A methionine on one strand of the target, a putative restriction endonuclease domain-containing protein, lies in the middle of the binding site, with a helix and several loops nearby. A 63-residue minibinder pairs one of its own strands with this one.

Target sequence: MSLDPAVFAKLREIADQLPQTPGIGKIEIANGTVVMTMSPVKRHELAVIRIAQQLNGQLPQTHPGYIAHGGADLVDPVHGCLRNPDLMVFPEAALDDEAPAFLPHEILLVVEIVSKSNSETDYHAKVADYAAMGIPLYLLVDPRLGTGVIHSEPNYTRRTDFAFGDVITVGPWTLDTGVLRTYGG

Starting binder: MRVSTKKGKLPIEPDPGEEYIITISILEDDDDDDDVIVAVHVLRLSDGKSITMDFKLNLDSDN

The two are predicted to dock like this:
Amino acid sequence: MSLDPAVFAKLREIADQLPQTPGIGKIEIANGTVVMTMSPVKRHELAVIRIAQQLNGQLPQTHPGYIAHGGADLVDPVHGCLRNPDLMVFPEAALDDEAPAFLPHEILLVVEIVSKSNSETDYHAKVADYAAMGIPLYLLVDPRLGTGVIHSEPNYTRRTDFAFGDVITVGPWTLDTGVLRTYGG
Amino acid sequence: MRVSTKKGKLPIEPDPGEEYIITISILEDDDDDDDVIVAVHVLRLSDGKSITMDFKLNLDSDN
């Protein structure tokens, strides 16, 4: 599904006028709208860090020159989509330009950690968006339930479910999910 | 949640301790004018209550 480039540019202009407000964590563009969501709890960030550490420990051997890093924008102008994935895997050389956001062809893996109070987009809309971008791997981690999903193959035709505690295979990488924590009580 | 109608800006101030999803949609866009009318939908996640408000934004920001 494509969005008119002029409409996407307008949505980006609107997003640029939004204030830096305490508590707002992400500003994204999808389905012809700007979407603002709250900053996640610390346990959400712990999951990001623990996954990134394992990926960065393996990337020198599997994909030299690649890193796992979070907090950057991913823009697909063709489909009119702007996302801020919790973590992405890409070549470090992709940072050696002045572009404000990554493009889909630069990304091998997107990781999303479901927030404590809002899960709907991670399971449906983002699956469609990342598949349309052609991103090879999408790892969805859900600390609410202690579960997750690995989406793989073109158009995400393969789905692999897991539970925290499993050692999982995501592409060429092995991740120990026993170090992840559910949202607490 | 507070949303003000300041020209060229859309300041949003969430209530402490509450979580929201804020969605902004274009309602009217006059290509001959830098003004755009947007609908701001604010969903409070604790109870699912929401409001929608219309704002006029001026996007022609020159320094």

The structures and binding effects described here are computed predictions, not experimental findings. Each candidate mutates the binder and is compared with the baseline, the best design so far.

## Position 26

How would binding shift with aspartate in place of Ile26? It would likely weaken greatly. From the pairing strand, isoleucine rests against Lys10, Leu11 and Ile14 of the target's helix. Aspartate forms a salt bridge with that lysine but loses the other two, suggesting that charge cannot replace the nonpolar packing.

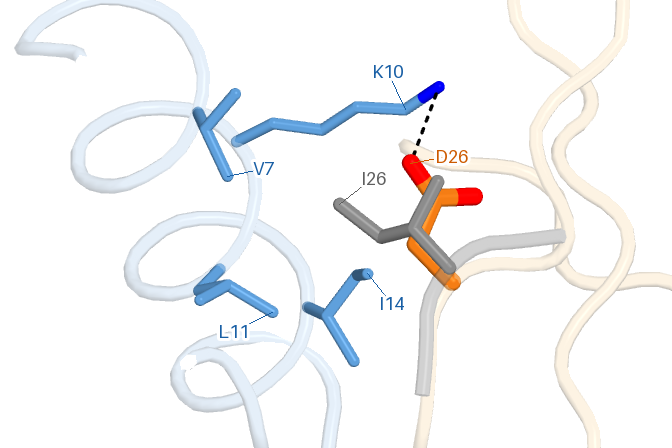
Aspartate (orange) in place of Ile26 (gray), with target Val7, Lys10, Leu11 and Ile14 in blue. These views use one predicted model apiece and draw its polar contacts as dashes; the text follows the consensus of the predictions, so the two can differ.

## Position 33

Suppose we put threonine in place of Asp33: what happens? Predicted binding stays put. Neither residue makes lasting contact with the target from this loop, so the starting design remains the baseline.

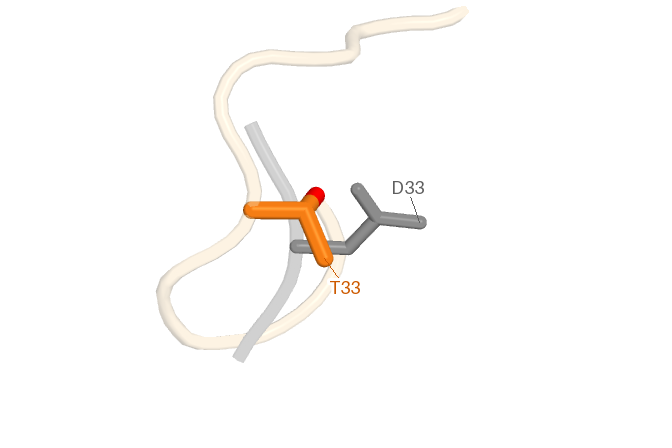
Threonine in place of Asp33, with no target residue nearby.

## Position 19

Would aspartate in place of Glu19 hurt the binder's grip? No, it is predicted to improve it. Both loop residues touch target Met38 and hydrogen-bond to target Ser117, but aspartate also nestles against the serine. The shorter acid may fit more neatly, and it joins the baseline.

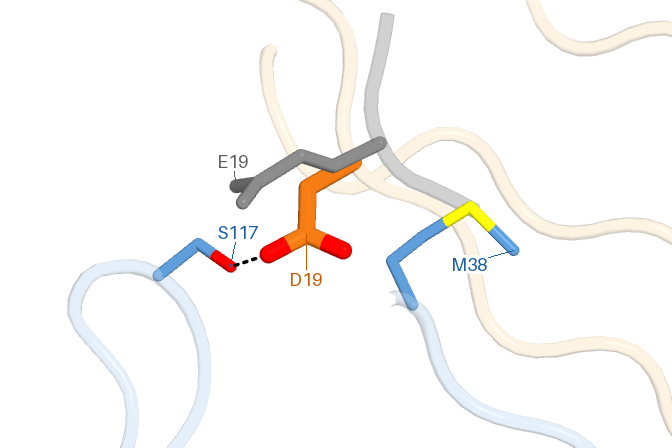
Aspartate in place of Glu19, beside target Met38 and Ser117.

## Positions 7 and 45

How would binding respond to asparagine in place of Lys7 and isoleucine in place of Leu45? It would probably strengthen, and both loop mutations carry forward. Position 7 has no steady partner, while position 45 keeps touching target Ser117. Elsewhere, binder Lys9 gains a hydrogen bond to target Gln17, and binder Ile12 gains a backbone hydrogen bond to target Thr21 and contact with target Met36. Neither mutation can be credited alone.

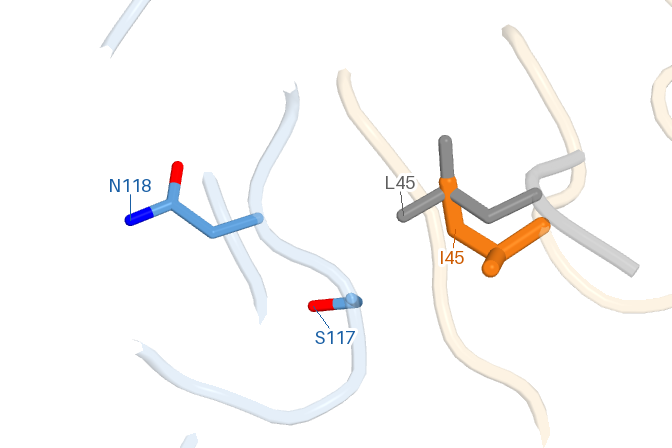
Isoleucine in place of Leu45, beside target Ser117 and Asn118.

## Position 9

What happens with leucine in place of Lys9? Predicted binding decreases. Leucine, on a strand, touches target Gln17 but cannot make lysine's hydrogen bond, and binder Ile12 loses target Thr21 and Met36. These losses together may explain the drop.

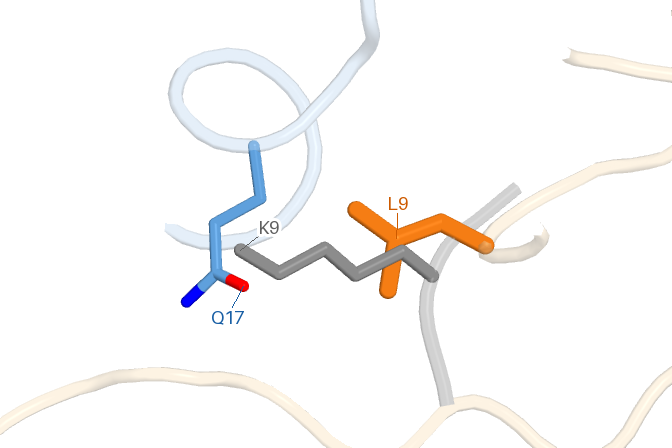
Leucine in place of Lys9, beside target Gln17.

## Positions 10 and 24

Would lysine in place of Leu10, with threonine in place of Ile24, loosen the grip? Yes, modelled binding weakens sharply. Both original strand residues lean on target Leu18, and the isoleucine also meets target Val34. Lysine makes no steady contact, and threonine keeps only the backbone hydrogen bond to that valine. The recently gained contacts of binder Lys9 and Ile12 also disappear. Lost hydrophobic packing is the likely cause, though each mutation's share is unknown.

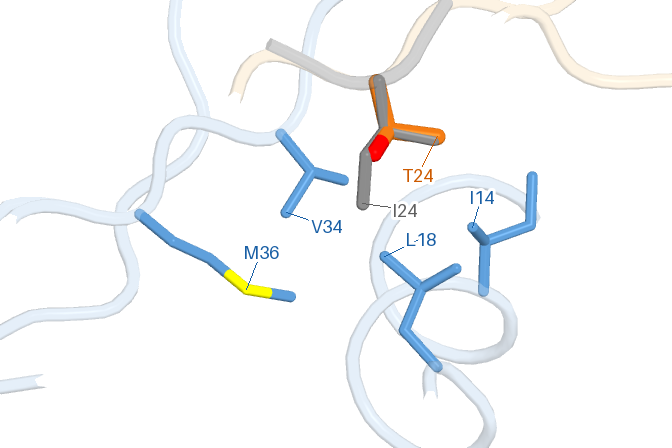
Threonine in place of binder Ile24, with target Ile14, Leu18, Val34 and Met36.

## Position 11

How would binding shift with valine in place of Pro11? It would probably strengthen, so valine enters the baseline. Both residues only graze target Pro19, and the hydrogen bonds from binder Lys9 and Ile12 disappear, so contacts do not explain the gain. Valine may simply suit a strand better than proline.

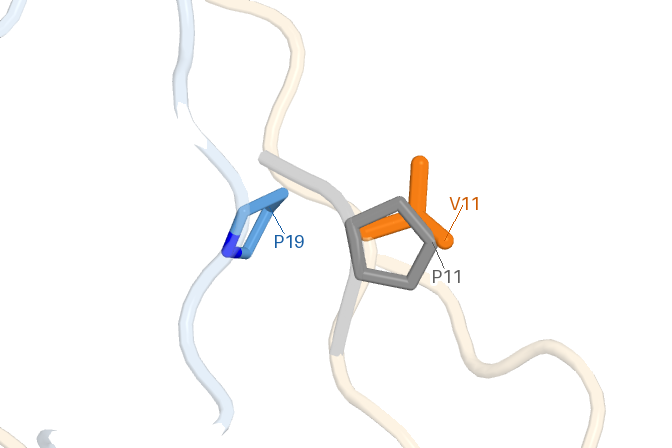
Valine in place of Pro11, beside target Pro19.

## Position 60

Suppose we put asparagine in place of Asp60: what follows? Computed binding is about the same. Aspartate has no steady partner in this loop position, and asparagine merely brushes target Glu13 and Gln17. The baseline stands.

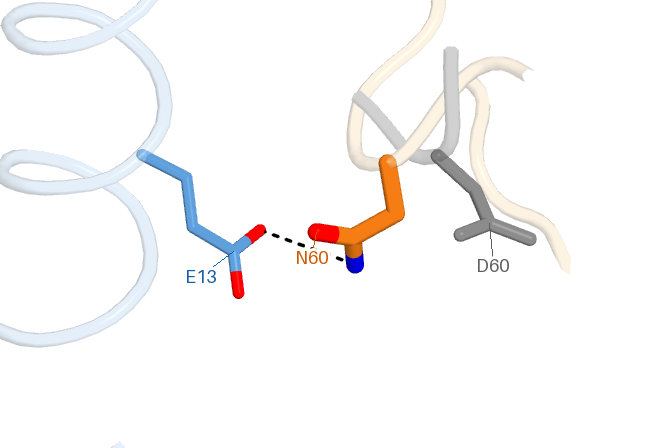
Asparagine in place of Asp60, beside target Glu13.

## Position 34

Would glycine in place of Asp34 hurt binding? No, it is expected to hold steady. Neither loop residue engages the target. Binder Ile12 regains its backbone hydrogen bond to target Thr21 without evident benefit, and glycine is not kept.

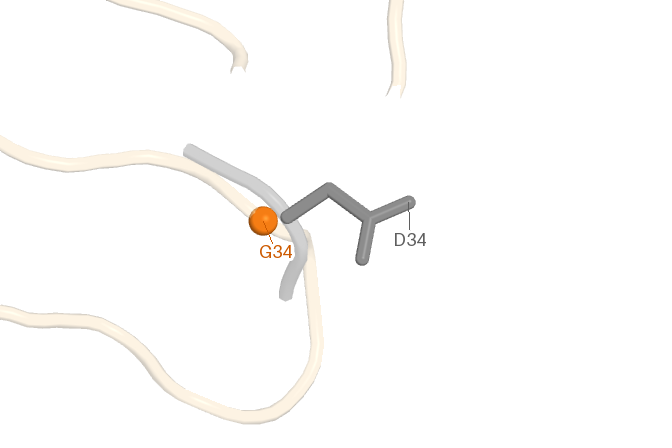
Glycine in place of Asp34, with no target residue nearby.

## Position 58

How would binding change with histidine in place of Asn58? It would probably not shift, so asparagine stays. This strand position hydrogen-bonds to target Gln17 through the backbone, which either residue can do.

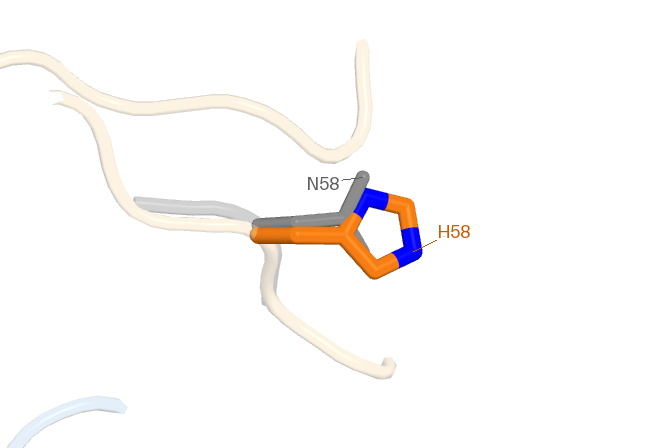
Histidine in place of Asn58, with no target residue close enough to draw.

## Position 26 again

What happens with arginine in place of Ile26? Predicted binding falls steeply. Like aspartate, arginine keeps target Lys10 but loses target Leu11 and Ile14. Binder Asp29 also loses its salt bridge, and binder Asp19 its hydrogen bond. That both charges fare badly suggests this helix patch needs a hydrophobic partner.

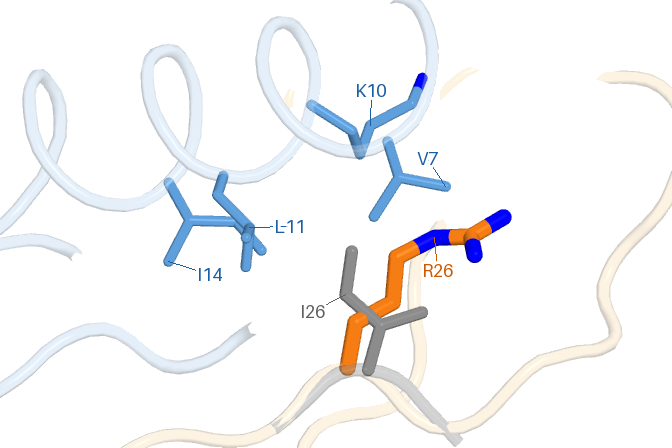
Arginine in place of Ile26, with target Val7, Lys10, Leu11 and Ile14.

## Position 29

Would alanine in place of Asp29 weaken the grip? No, modelled binding holds. This strand position gives up its salt bridge and most of its contact with target Lys10. The charge pair apparently adds little, perhaps because water competes for it. The baseline keeps aspartate.

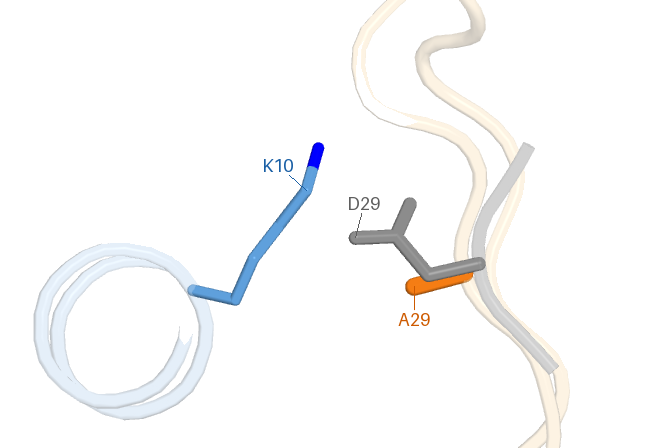
Alanine in place of Asp29, beside target Lys10.

## Position 12

How would binding respond to leucine in place of Ile12? It would probably stay level, and isoleucine remains. Both offer target Met36 a similarly sized nonpolar surface from this strand.

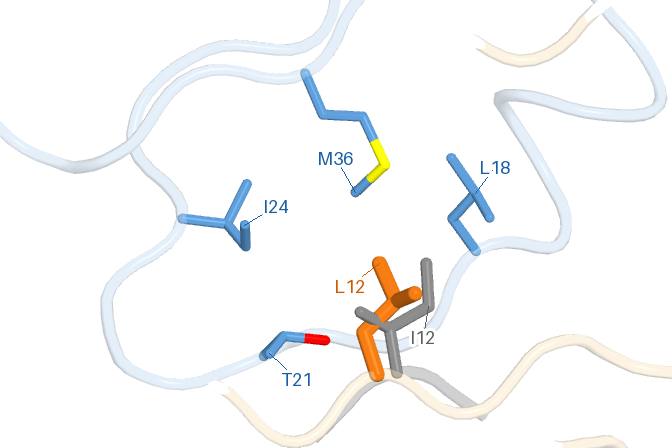
Leucine in place of Ile12, with target Leu18, Thr21, Ile24 and Met36.

## Position 51

Suppose we put valine in place of Ile51: what happens? Predicted binding stays put, as does the baseline. This strand position has no lasting target contact with either side chain.

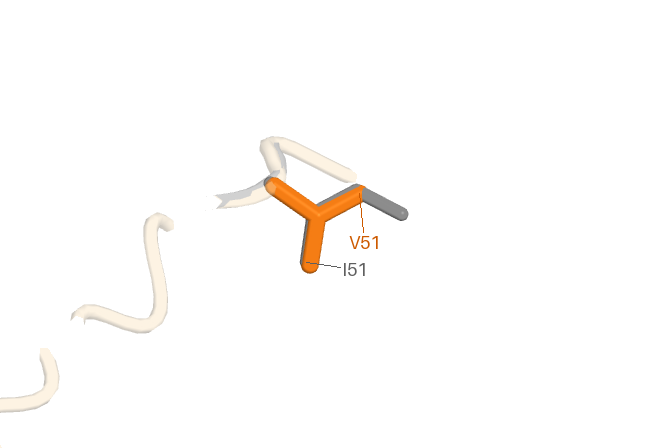
Valine in place of Ile51, with no target residue nearby.

## Positions 12 and 53

Would leucine in place of Ile12, with glutamine in place of Met53, hurt binding? No, it is expected to hold. Leucine again preserves contact with target Met36, while strand position 53 engages the target neither before nor after. Neither mutation carries forward.

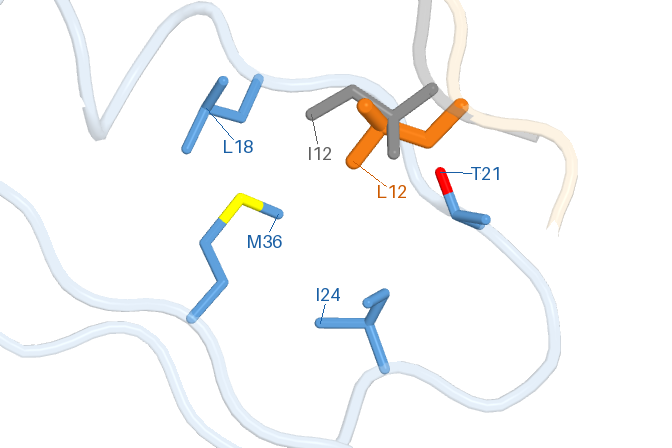
Leucine in place of Ile12, among target Leu18, Thr21, Ile24 and Met36.

## Position 20

How would binding shift with serine in place of Tyr20? It would probably change little. Tyrosine, on the pairing strand, lies against target Met38, whereas serine only skims target Met36, Thr37 and Met38. The ring seems dispensable, though it stays in the baseline.

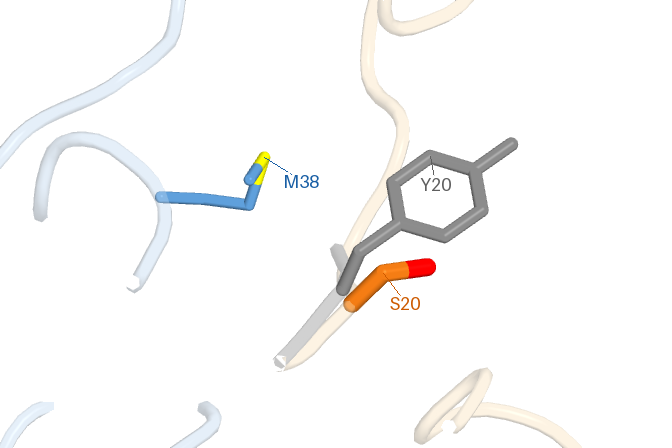
Serine in place of Tyr20, beside target Met38.

## Position 20 again

What happens with arginine in place of Tyr20? Predicted binding drops sharply. Arginine skims the same residues as serine, so losing the ring is not explanation enough. Binder Pro14, Ile26 and Leu59 lose target Met38, Lys10 and Ile14, respectively, suggesting that the long, charged side chain disturbs the wider fit.

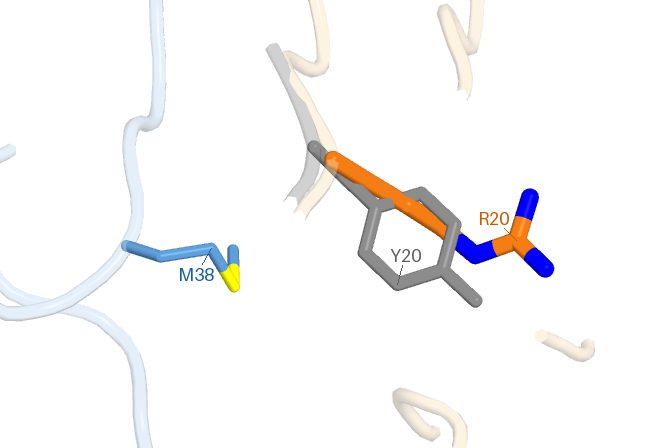
Arginine in place of Tyr20, beside target Met38.

## The resulting design

The best design has asparagine in place of Lys7, valine in place of Pro11, aspartate in place of Glu19 and isoleucine in place of Leu45. It is predicted to bind far better than the start, with a confidently modelled interface.

Final binder: MRVSTKNGKLVIEPDPGEDYIITISILEDDDDDDDVIVAVHVLRISDGKSITMDFKLNLDSDN

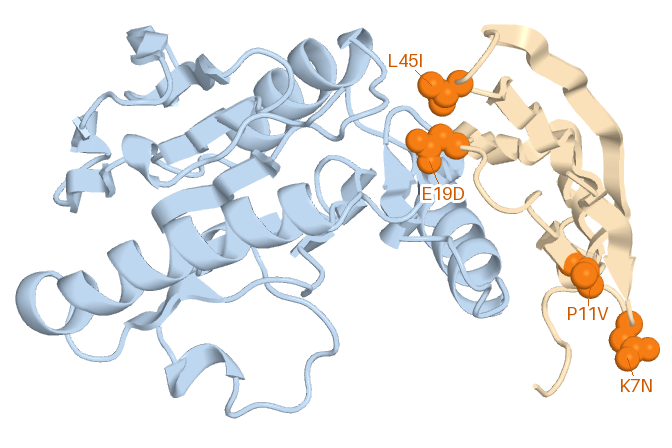
The final complex, with the target pale blue, the binder pale orange and the mutated side chains as orange spheres.

The predictions favor a binder strand whose Ile22 and Ile24 pair backbones with target Met36 and Val34, surrounded by hydrophobic packing. Binder Ile26 and Leu59 cover the target's helix, binder Leu10 and Ile24 meet target Leu18, and isoleucine or leucine at position 12 meets target Met36. They also favor a short acid at position 19 beside target Ser117, and valine over proline at position 11.

They argue against either charge at position 26, arginine at 20, leucine at 9, and polar replacements at 10 and 24 together. Salt bridges to target Lys10 appear to matter much less than keeping the target's nonpolar surface covered.